# Reshaping a nanobody against a DUF779 protein

An aspartate stands out among the largely nonpolar residues on one strand of this target, a DUF779 domain-containing protein from Actinomycetes. A second aspartate lies on a nearby strand, and a tail of prolines and arginines borders the site.

Target: MDPRPLTPRERAVLDALLDSTDGTLRSQAAGVRVVGTCGCGCPSIDFEPGYGLGMTVRADAVVRGTPAGLFLYSVKDQRRGEVLGGIEWDSVEDTDPPEFPSPDLLDIPPRR

Starting nanobody: EVQLVESGGGLVQAGGSLRLSCVASGITLGNGLNAWYRQPPGNERDWVATILRLVTGYADSVKGRFTVSRDNAKNTLYLQMNSLEPEDTATYYCWDNQNRIWGQGTLVTVSS

Computed backbone of the complex, before any changes:
């Protein structure tokens, strides 16, 4: 797919997840674009091409009162080192929302 | 060879406690979403608890009484159930979202 900007909801969720991290990847947030999505209709977004292996989970959240969760991951680029990789939707049930929930509905663990 | 096996169910009086275990083989827990569900007799399977890496979520009916945890070294998911009520009577199932598999279940019967 052609790269696109993040939607306001995607940006809000990215920022909320990054607030729970040690901040080392924060400077990359302004420059990321969506370069891939799940073909299954889930709201997962990728900022880097072609990664299913080598993910490092940087933050995770549960959707309050539901079985669902999501996580922010990074990937290793040979030239740039560790870069923001995407946000993956992690659904226990086979119901996928068209977009991420509001950050107000997420339980995110404290910064580590 | 891939399976989840629950244990620890049984008959307990109201107000009592049980600890359920779910041992995984052929797959590794710990980097994904795991969950407990339960199916009361004659009813649909209901969500109980979800665990990601450091964050947990609970159904309102069990919040404050049940605790989900995971021991990655033992490849085992746990559900500590306290202050049990007759309405908690169900077959309890563990779920691994990465591999999309269920365990066979363990029956919990709470008598008044």
């Amino acid at each position: 797919m052609d790269p696109r900007p993040l939607t306001p909801r995607e940006r809000a969720v990215l920022d909320a997840l990054l607030d729970s991290t040690d901040g080392t990847l924060r400077s990359q947030a302004a420059g990321v674009r969506v370069v891939g999505t799940c073909g299954c209709g889930c709201p997962s977004i990728d900022f880097e091409p072609g990664y299913g292996l080598g993910m490092t989970v940087r933050a995770d959240a549960v959707v309050r009162g539901t079985p669902a969760g999501l996580f922010l991951y990074s990937v290793k680029d040979q030239r740039r080192g560790e870069v923001l990789g995407g946000i993956e939707w992690d659904s226990v049930e086979d119901t996928d929302p068209p977009e991420f929930p509001s950050p107000d509905l997420l339980d995110i663990p404290p910064r580590r | 060879e891939v399976q989840l096996v629950e244990s620890g169910g049984g008959l307990v009086q109201a107000g009592g406690s049980l600890r359920l275990s779910c041992v995984a083989s052929g797959i590794t827990l710990g980097n994904g979403l795991n969950a407990w569900y339960r199916q009361p007799p004659g009813n649909e399977r209901d969500w109980v608890a979800t665990i990601l890496r450091l964050v947990t979520g609970y159904a309102d009916s069990v919040k404050g009484r049940f605790t989900v945890s995971r021991d990655n070294a033992k490849n085992t998911l746990y559900l500590q159930m306290n202050s049990l009520e007759p309405e908690d009577t169900a077959t309890y199932y563990c779920w691994d979202n990465q591999n999309r598999i269920w365990g066979q279940g363990t029956l919990v019967t709470v008598s008044s």

The structures are modelled, and every outcome comes from comparing computed interfaces, so nothing here is measured. Numbering is sequential along each chain, not by an antibody scheme.

At the start, the binder's CDR2 lies against the target's D60 and tail, CDR1 against D90, and CDR3 along D90 to V92. Framework W47 covers the target loop from G65 to P67. Each round makes its swaps on the template, the best design so far.

## Round 1: V55A

With V55A in CDR2, predicted binding is much stronger. Valine packs against the target's D60, A61, V62, D107 and P109. Alanine gives up V62 and D107, but its backbone now hydrogen-bonds to D60, and binder N97 picks up target V92. The smaller side chain probably lets the loop settle closer to the strand. A55 enters the template.

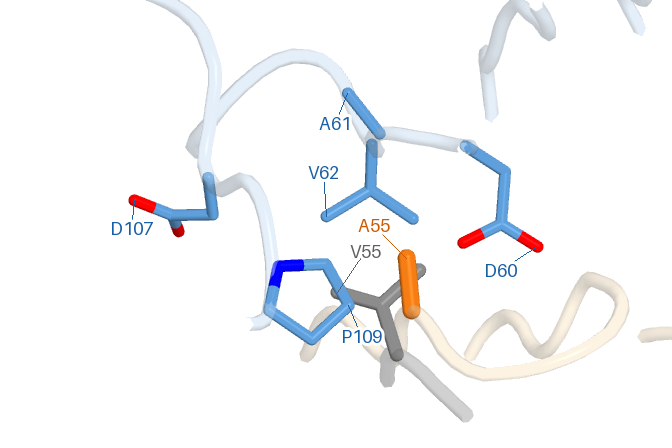
V55A beside target D60, A61, V62, D107 and P109, with the old side chain gray, the new one orange and the target's residues blue. These views use one predicted model apiece and draw its polar contacts as dashes; some don't hold up in repeat predictions, and the text doesn't count them.

## Round 2: T50V/L54R

The CDR2 pair T50V/L54R raises predicted affinity. Valine keeps threonine's packing on target P67 but cannot make its backbone hydrogen bond. Leucine packs on target P109, while arginine also reaches R112 and hydrogen-bonds to the P110 backbone. That grip on the tail may outweigh the like charge of R112, though this round cannot separate the swaps. Both are carried forward.

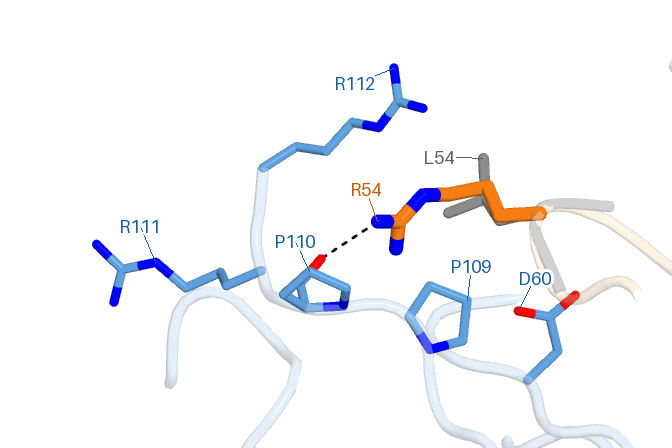
L54R with target D60 and the tail from P109 to R112.

## Round 3: V50T/R54D

Predicted binding is weaker for V50T/R54D. Threonine regains its bond to the target's P67 backbone. Aspartate might seem a natural partner for target R112, but it only packs there, loses P109 and P110, and brings negative charge near D60. Lost reach and repulsion are plausible costs. The template stands.

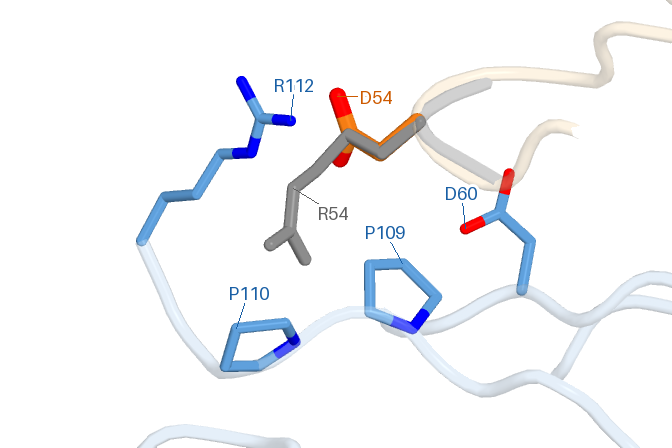
R54D with target D60, P109, P110 and R112.

## Round 4: N97W

N97W in CDR3 lowers predicted affinity sharply. Asparagine hydrogen-bonds to target D90 and the S91 backbone and packs on V92. Tryptophan keeps a bond to D90 but only packs against S91, and V92 is picked up by binder W102. A compact amide appears to suit this polar strand better than a bulky ring, and N97 stays.

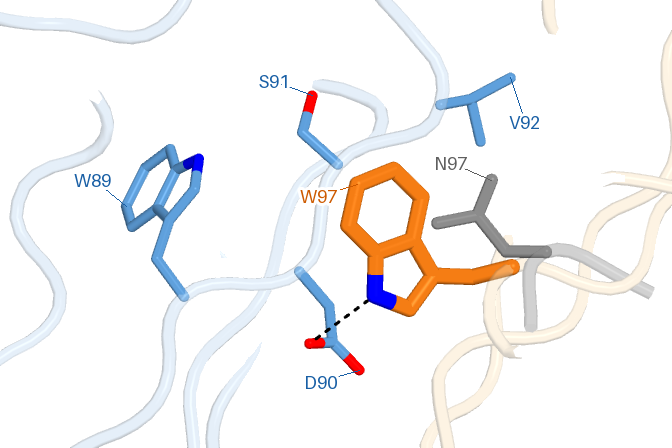
N97W against target W89, D90, S91 and V92.

## Round 5: T56F

T56F in CDR2 leaves predicted binding essentially unchanged. Threonine and phenylalanine both only graze target V62, so the ring finds little to bury. The template keeps T56.

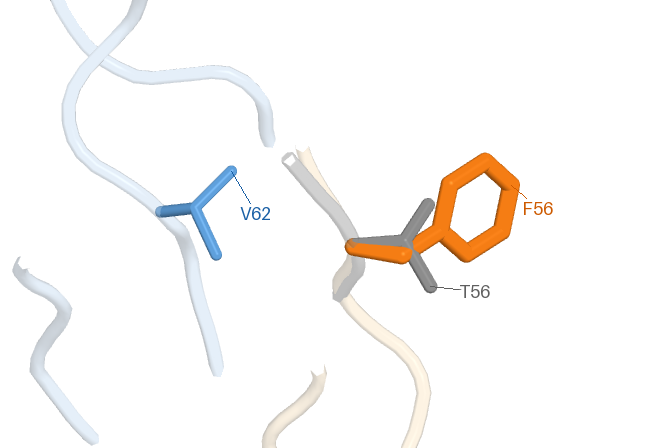
T56F near target V62.

## Round 6: L33F/L52V

Predicted binding is far weaker with L33F/L52V, spanning CDR1 and CDR2. In the template, L33 packs on target A68 and D90 and bonds to D90 through its backbone, while L52 covers D60, G69 and L70. The variant cannot be placed reliably on the target, so no new contacts explain the loss. Both leucines stay.

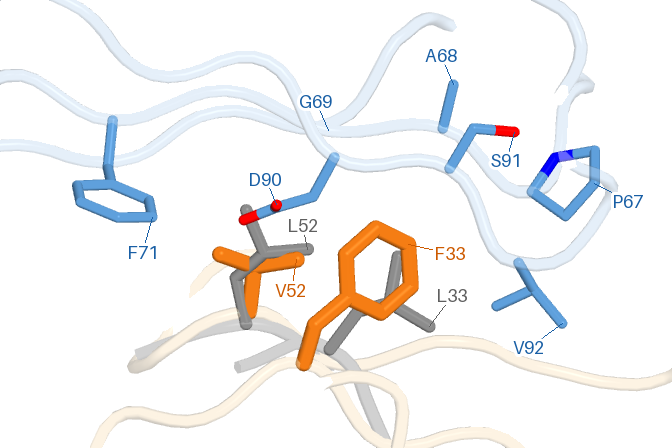
L33F/L52V with target P67, A68, G69, F71 and D90 to V92.

## Round 7: R53F

R53F in CDR2 gives higher predicted affinity. Phenylalanine keeps arginine's packing on target V57 and the backbone bond to D60, and adds packing on D60 and F71. Binder L52 also gains target F71 and D90. An aromatic ring seems to complete a nonpolar cluster that the charged side chain served less well. F53 joins the template.

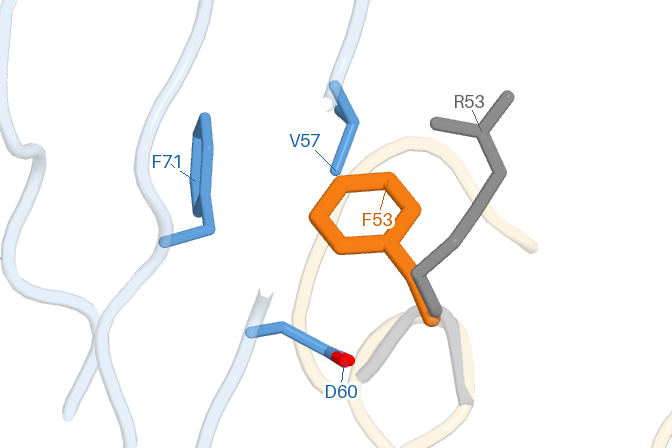
R53F among target V57, D60 and F71.

## Round 8: R54V/G57I

For R54V/G57I, both in CDR2, predicted affinity is much lower. Valine still packs on target P109 and R112 but cannot bond to the P110 backbone. Isoleucine presses on target V62 and R64 where glycine hardly makes contact, and binder Y37 loses target V92. The missing bond or a shift caused by the added bulk could be responsible. Neither swap is kept.

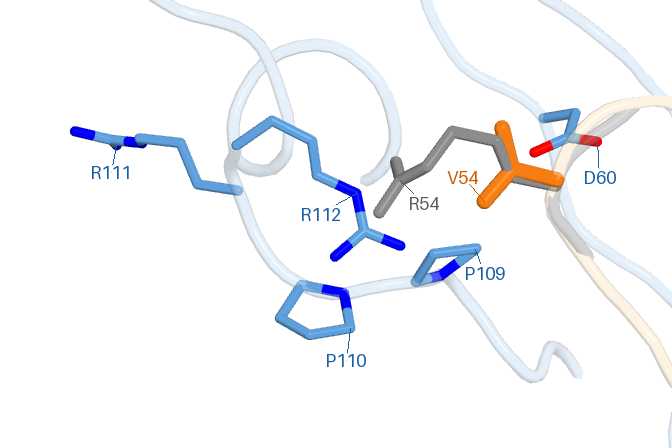
R54V with target D60 and P109 to R112.

## Round 9: W95Y

Predicted affinity holds about level with W95Y in CDR3. Either ring packs on target V92, which suggests that a smaller aromatic face is enough. W95 remains.

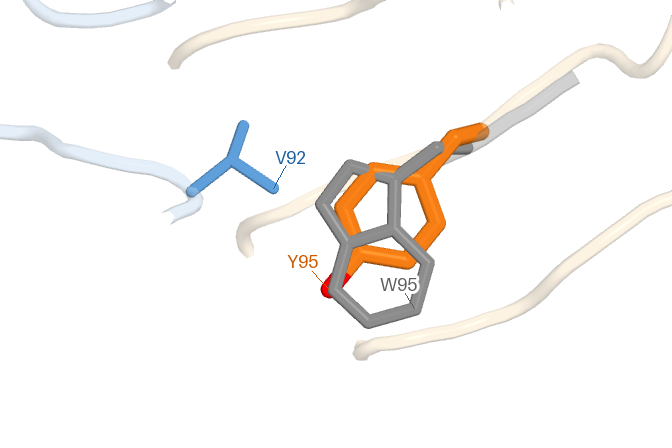
W95Y against target V92.

## Round 10: L33F/V50T

L33F/V50T weakens predicted binding. Threonine packs on target P67 as valine does. Phenylalanine spreads across V62, P67 to G69 and D90 to V92, but loses leucine's backbone bond to D90, while binder L52 lets go of target G69 and D90. The ring may gain its contacts by crowding its neighbour. The template is unchanged.

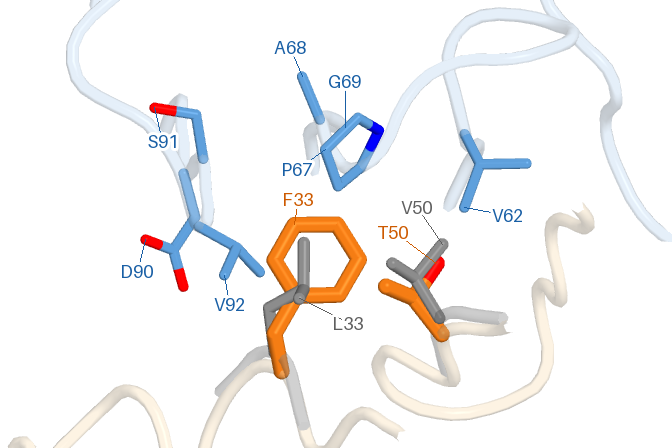
L33F/V50T with target V62, P67 to G69 and D90 to V92.

## Round 11: L33Y

L33Y also has lower predicted affinity. Tyrosine retains leucine's contacts with target A68 and D90, adds P67 and V92, and hydrogen-bonds to the A68 backbone. These contacts do not explain the drop, though both rings tried here may be too large. L33 stays.

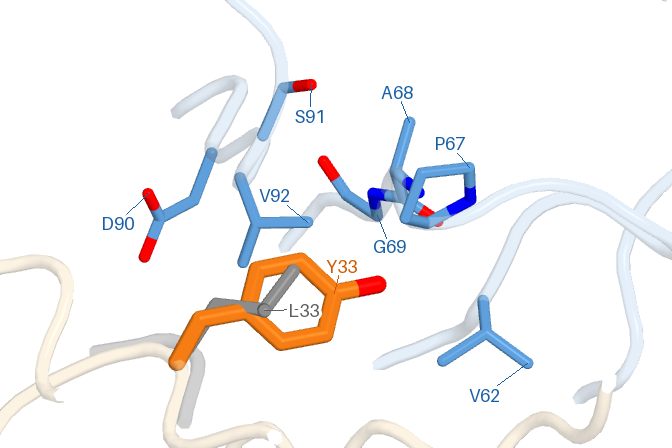
L33Y with target V62, P67 to G69 and D90 to V92.

## Round 12: V50T

V50T alone makes little difference to predicted binding. Valine packs on target P67, whereas threonine just brushes V62, T66 and P67. This points to L33F as the cost in round 10. Less directly, since the template has changed, it implicates position 54 in rounds 2 and 3. V50 is retained.

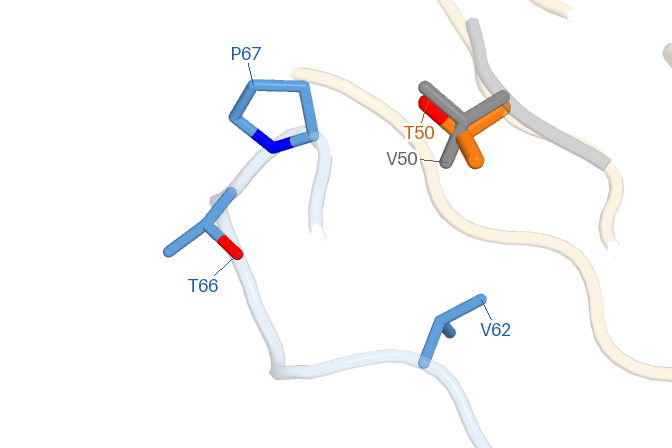
V50T near target V62, T66 and P67.

## Round 13: L52R

With L52R, predicted affinity falls steeply. Arginine forms a salt bridge with target D90 and bonds to the P67 backbone, but abandons leucine's packing on D60, L70 and F71. Binder L33 shifts from target A68 and D90 to V92, and binder K63 pairs with target D107 near the like charge of R64. The new salt bridges apparently cannot repay the disrupted nonpolar core. L52 stays.

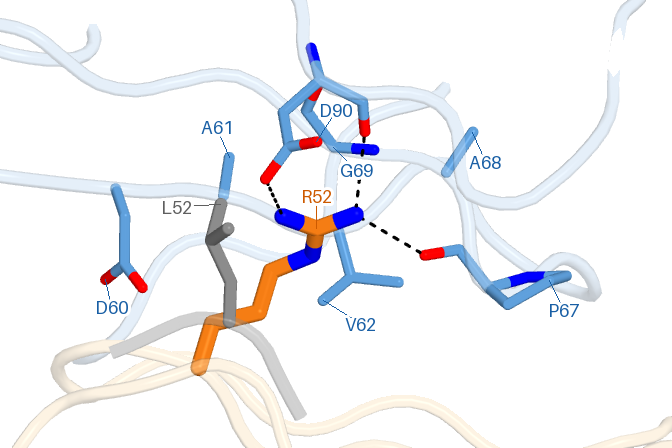
L52R with target D60 to V62, P67 to G69 and D90.

## Round 14: G32R

G32R in CDR1 yields about the same predicted affinity. Glycine scarcely reaches target D90, whereas arginine packs on F71 and D90 and forms a salt bridge with E88. Binder L33 gains target V92 while L52 loses D90, so gains and losses may cancel. The template keeps G32.

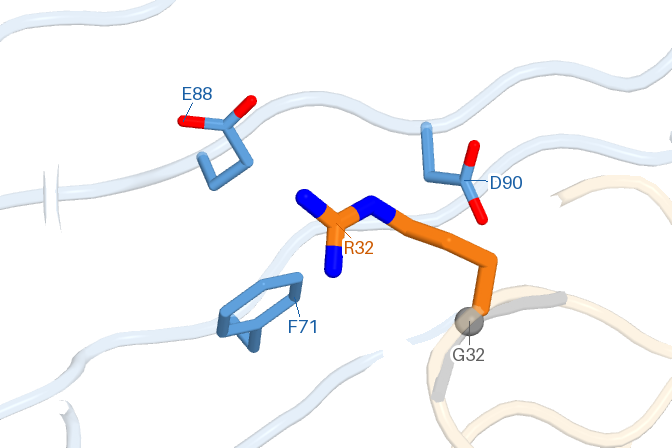
G32R with target F71, E88 and D90.

## Round 15: R100K

Predicted binding hardly moves with R100K in CDR3. Arginine's salt bridge to target D94 disappears, and lysine only skims S91. The bridge seems to contribute little, as is common for charge pairs exposed to water. R100 remains.

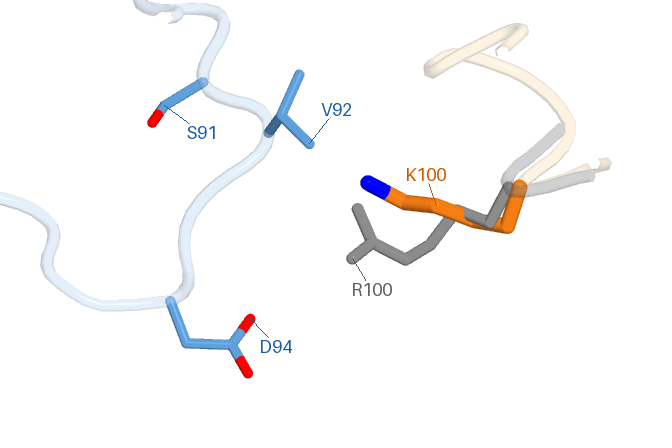
R100K near target S91, V92 and D94.

## Round 16: V50R/N97Q

V50R/N97Q makes predicted binding much weaker. Arginine extends beyond target P67 to V62 and A68, bonds to the P67 backbone and forms a salt bridge with D90. Glutamine keeps asparagine's bond to the target's S91 backbone but loses D90 and V92, and binder L33 trades target A68 for V92. Crowding by arginine, the longer amide, or both may be to blame. Neither is adopted.

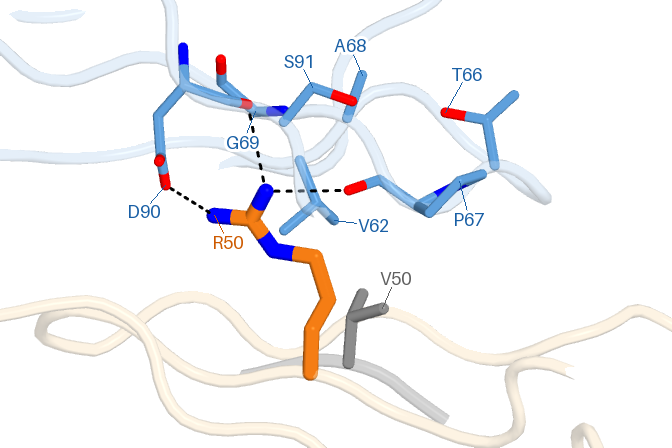
V50R with target V62, T66 to G69, D90 and S91.

## The final design

The best design is the template from round 7, carrying T50V/R53F/L54R/V55A. Its modelled interface is confident, and its predicted binding is much stronger than that of the start.

Final nanobody: EVQLVESGGGLVQAGGSLRLSCVASGITLGNGLNAWYRQPPGNERDWVAVILFRATGYADSVKGRFTVSRDNAKNTLYLQMNSLEPEDTATYYCWDNQNRIWGQGTLVTVSS

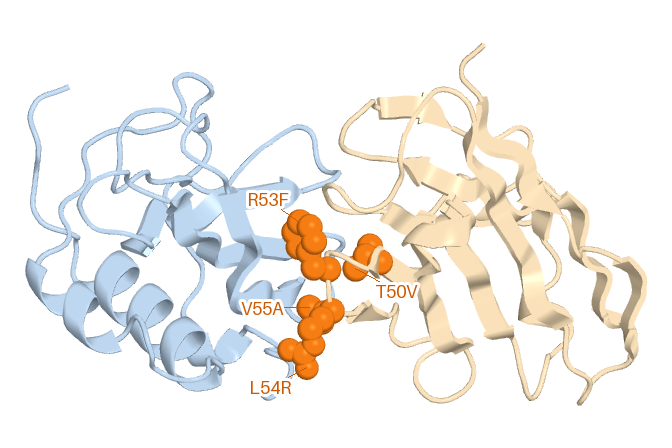
The whole final complex, with the target pale blue, the binder pale orange and side chains that differ from the start as orange spheres.

## What this target wants

The predictions favor a CDR2 whose backbone, at positions 53 to 55, hydrogen-bonds to target D60. Around it they favor leucine at 52 and an aromatic ring at 53 against target F71, and a small residue at 55. At 54, a long hydrogen-bond donor that reaches the target's P110 backbone appears best.

Near target D90, the preferred binder residues are leucine at 33 and asparagine at 97. Binder W47 and valine or threonine at 50 sit by the target's P67 loop, while Y37 and either tryptophan or tyrosine at 95 cover target V92. The swaps tried at binder positions 32, 56 and 100 matter little.

The predictions argue against aromatic bulk at 33 or 97, arginine at 52 and probably aspartate at 54. Neither arginine that forms a salt bridge with target D90 appears in an improved design, so the models favor preserving close packing and backbone hydrogen bonds over adding charge pairs.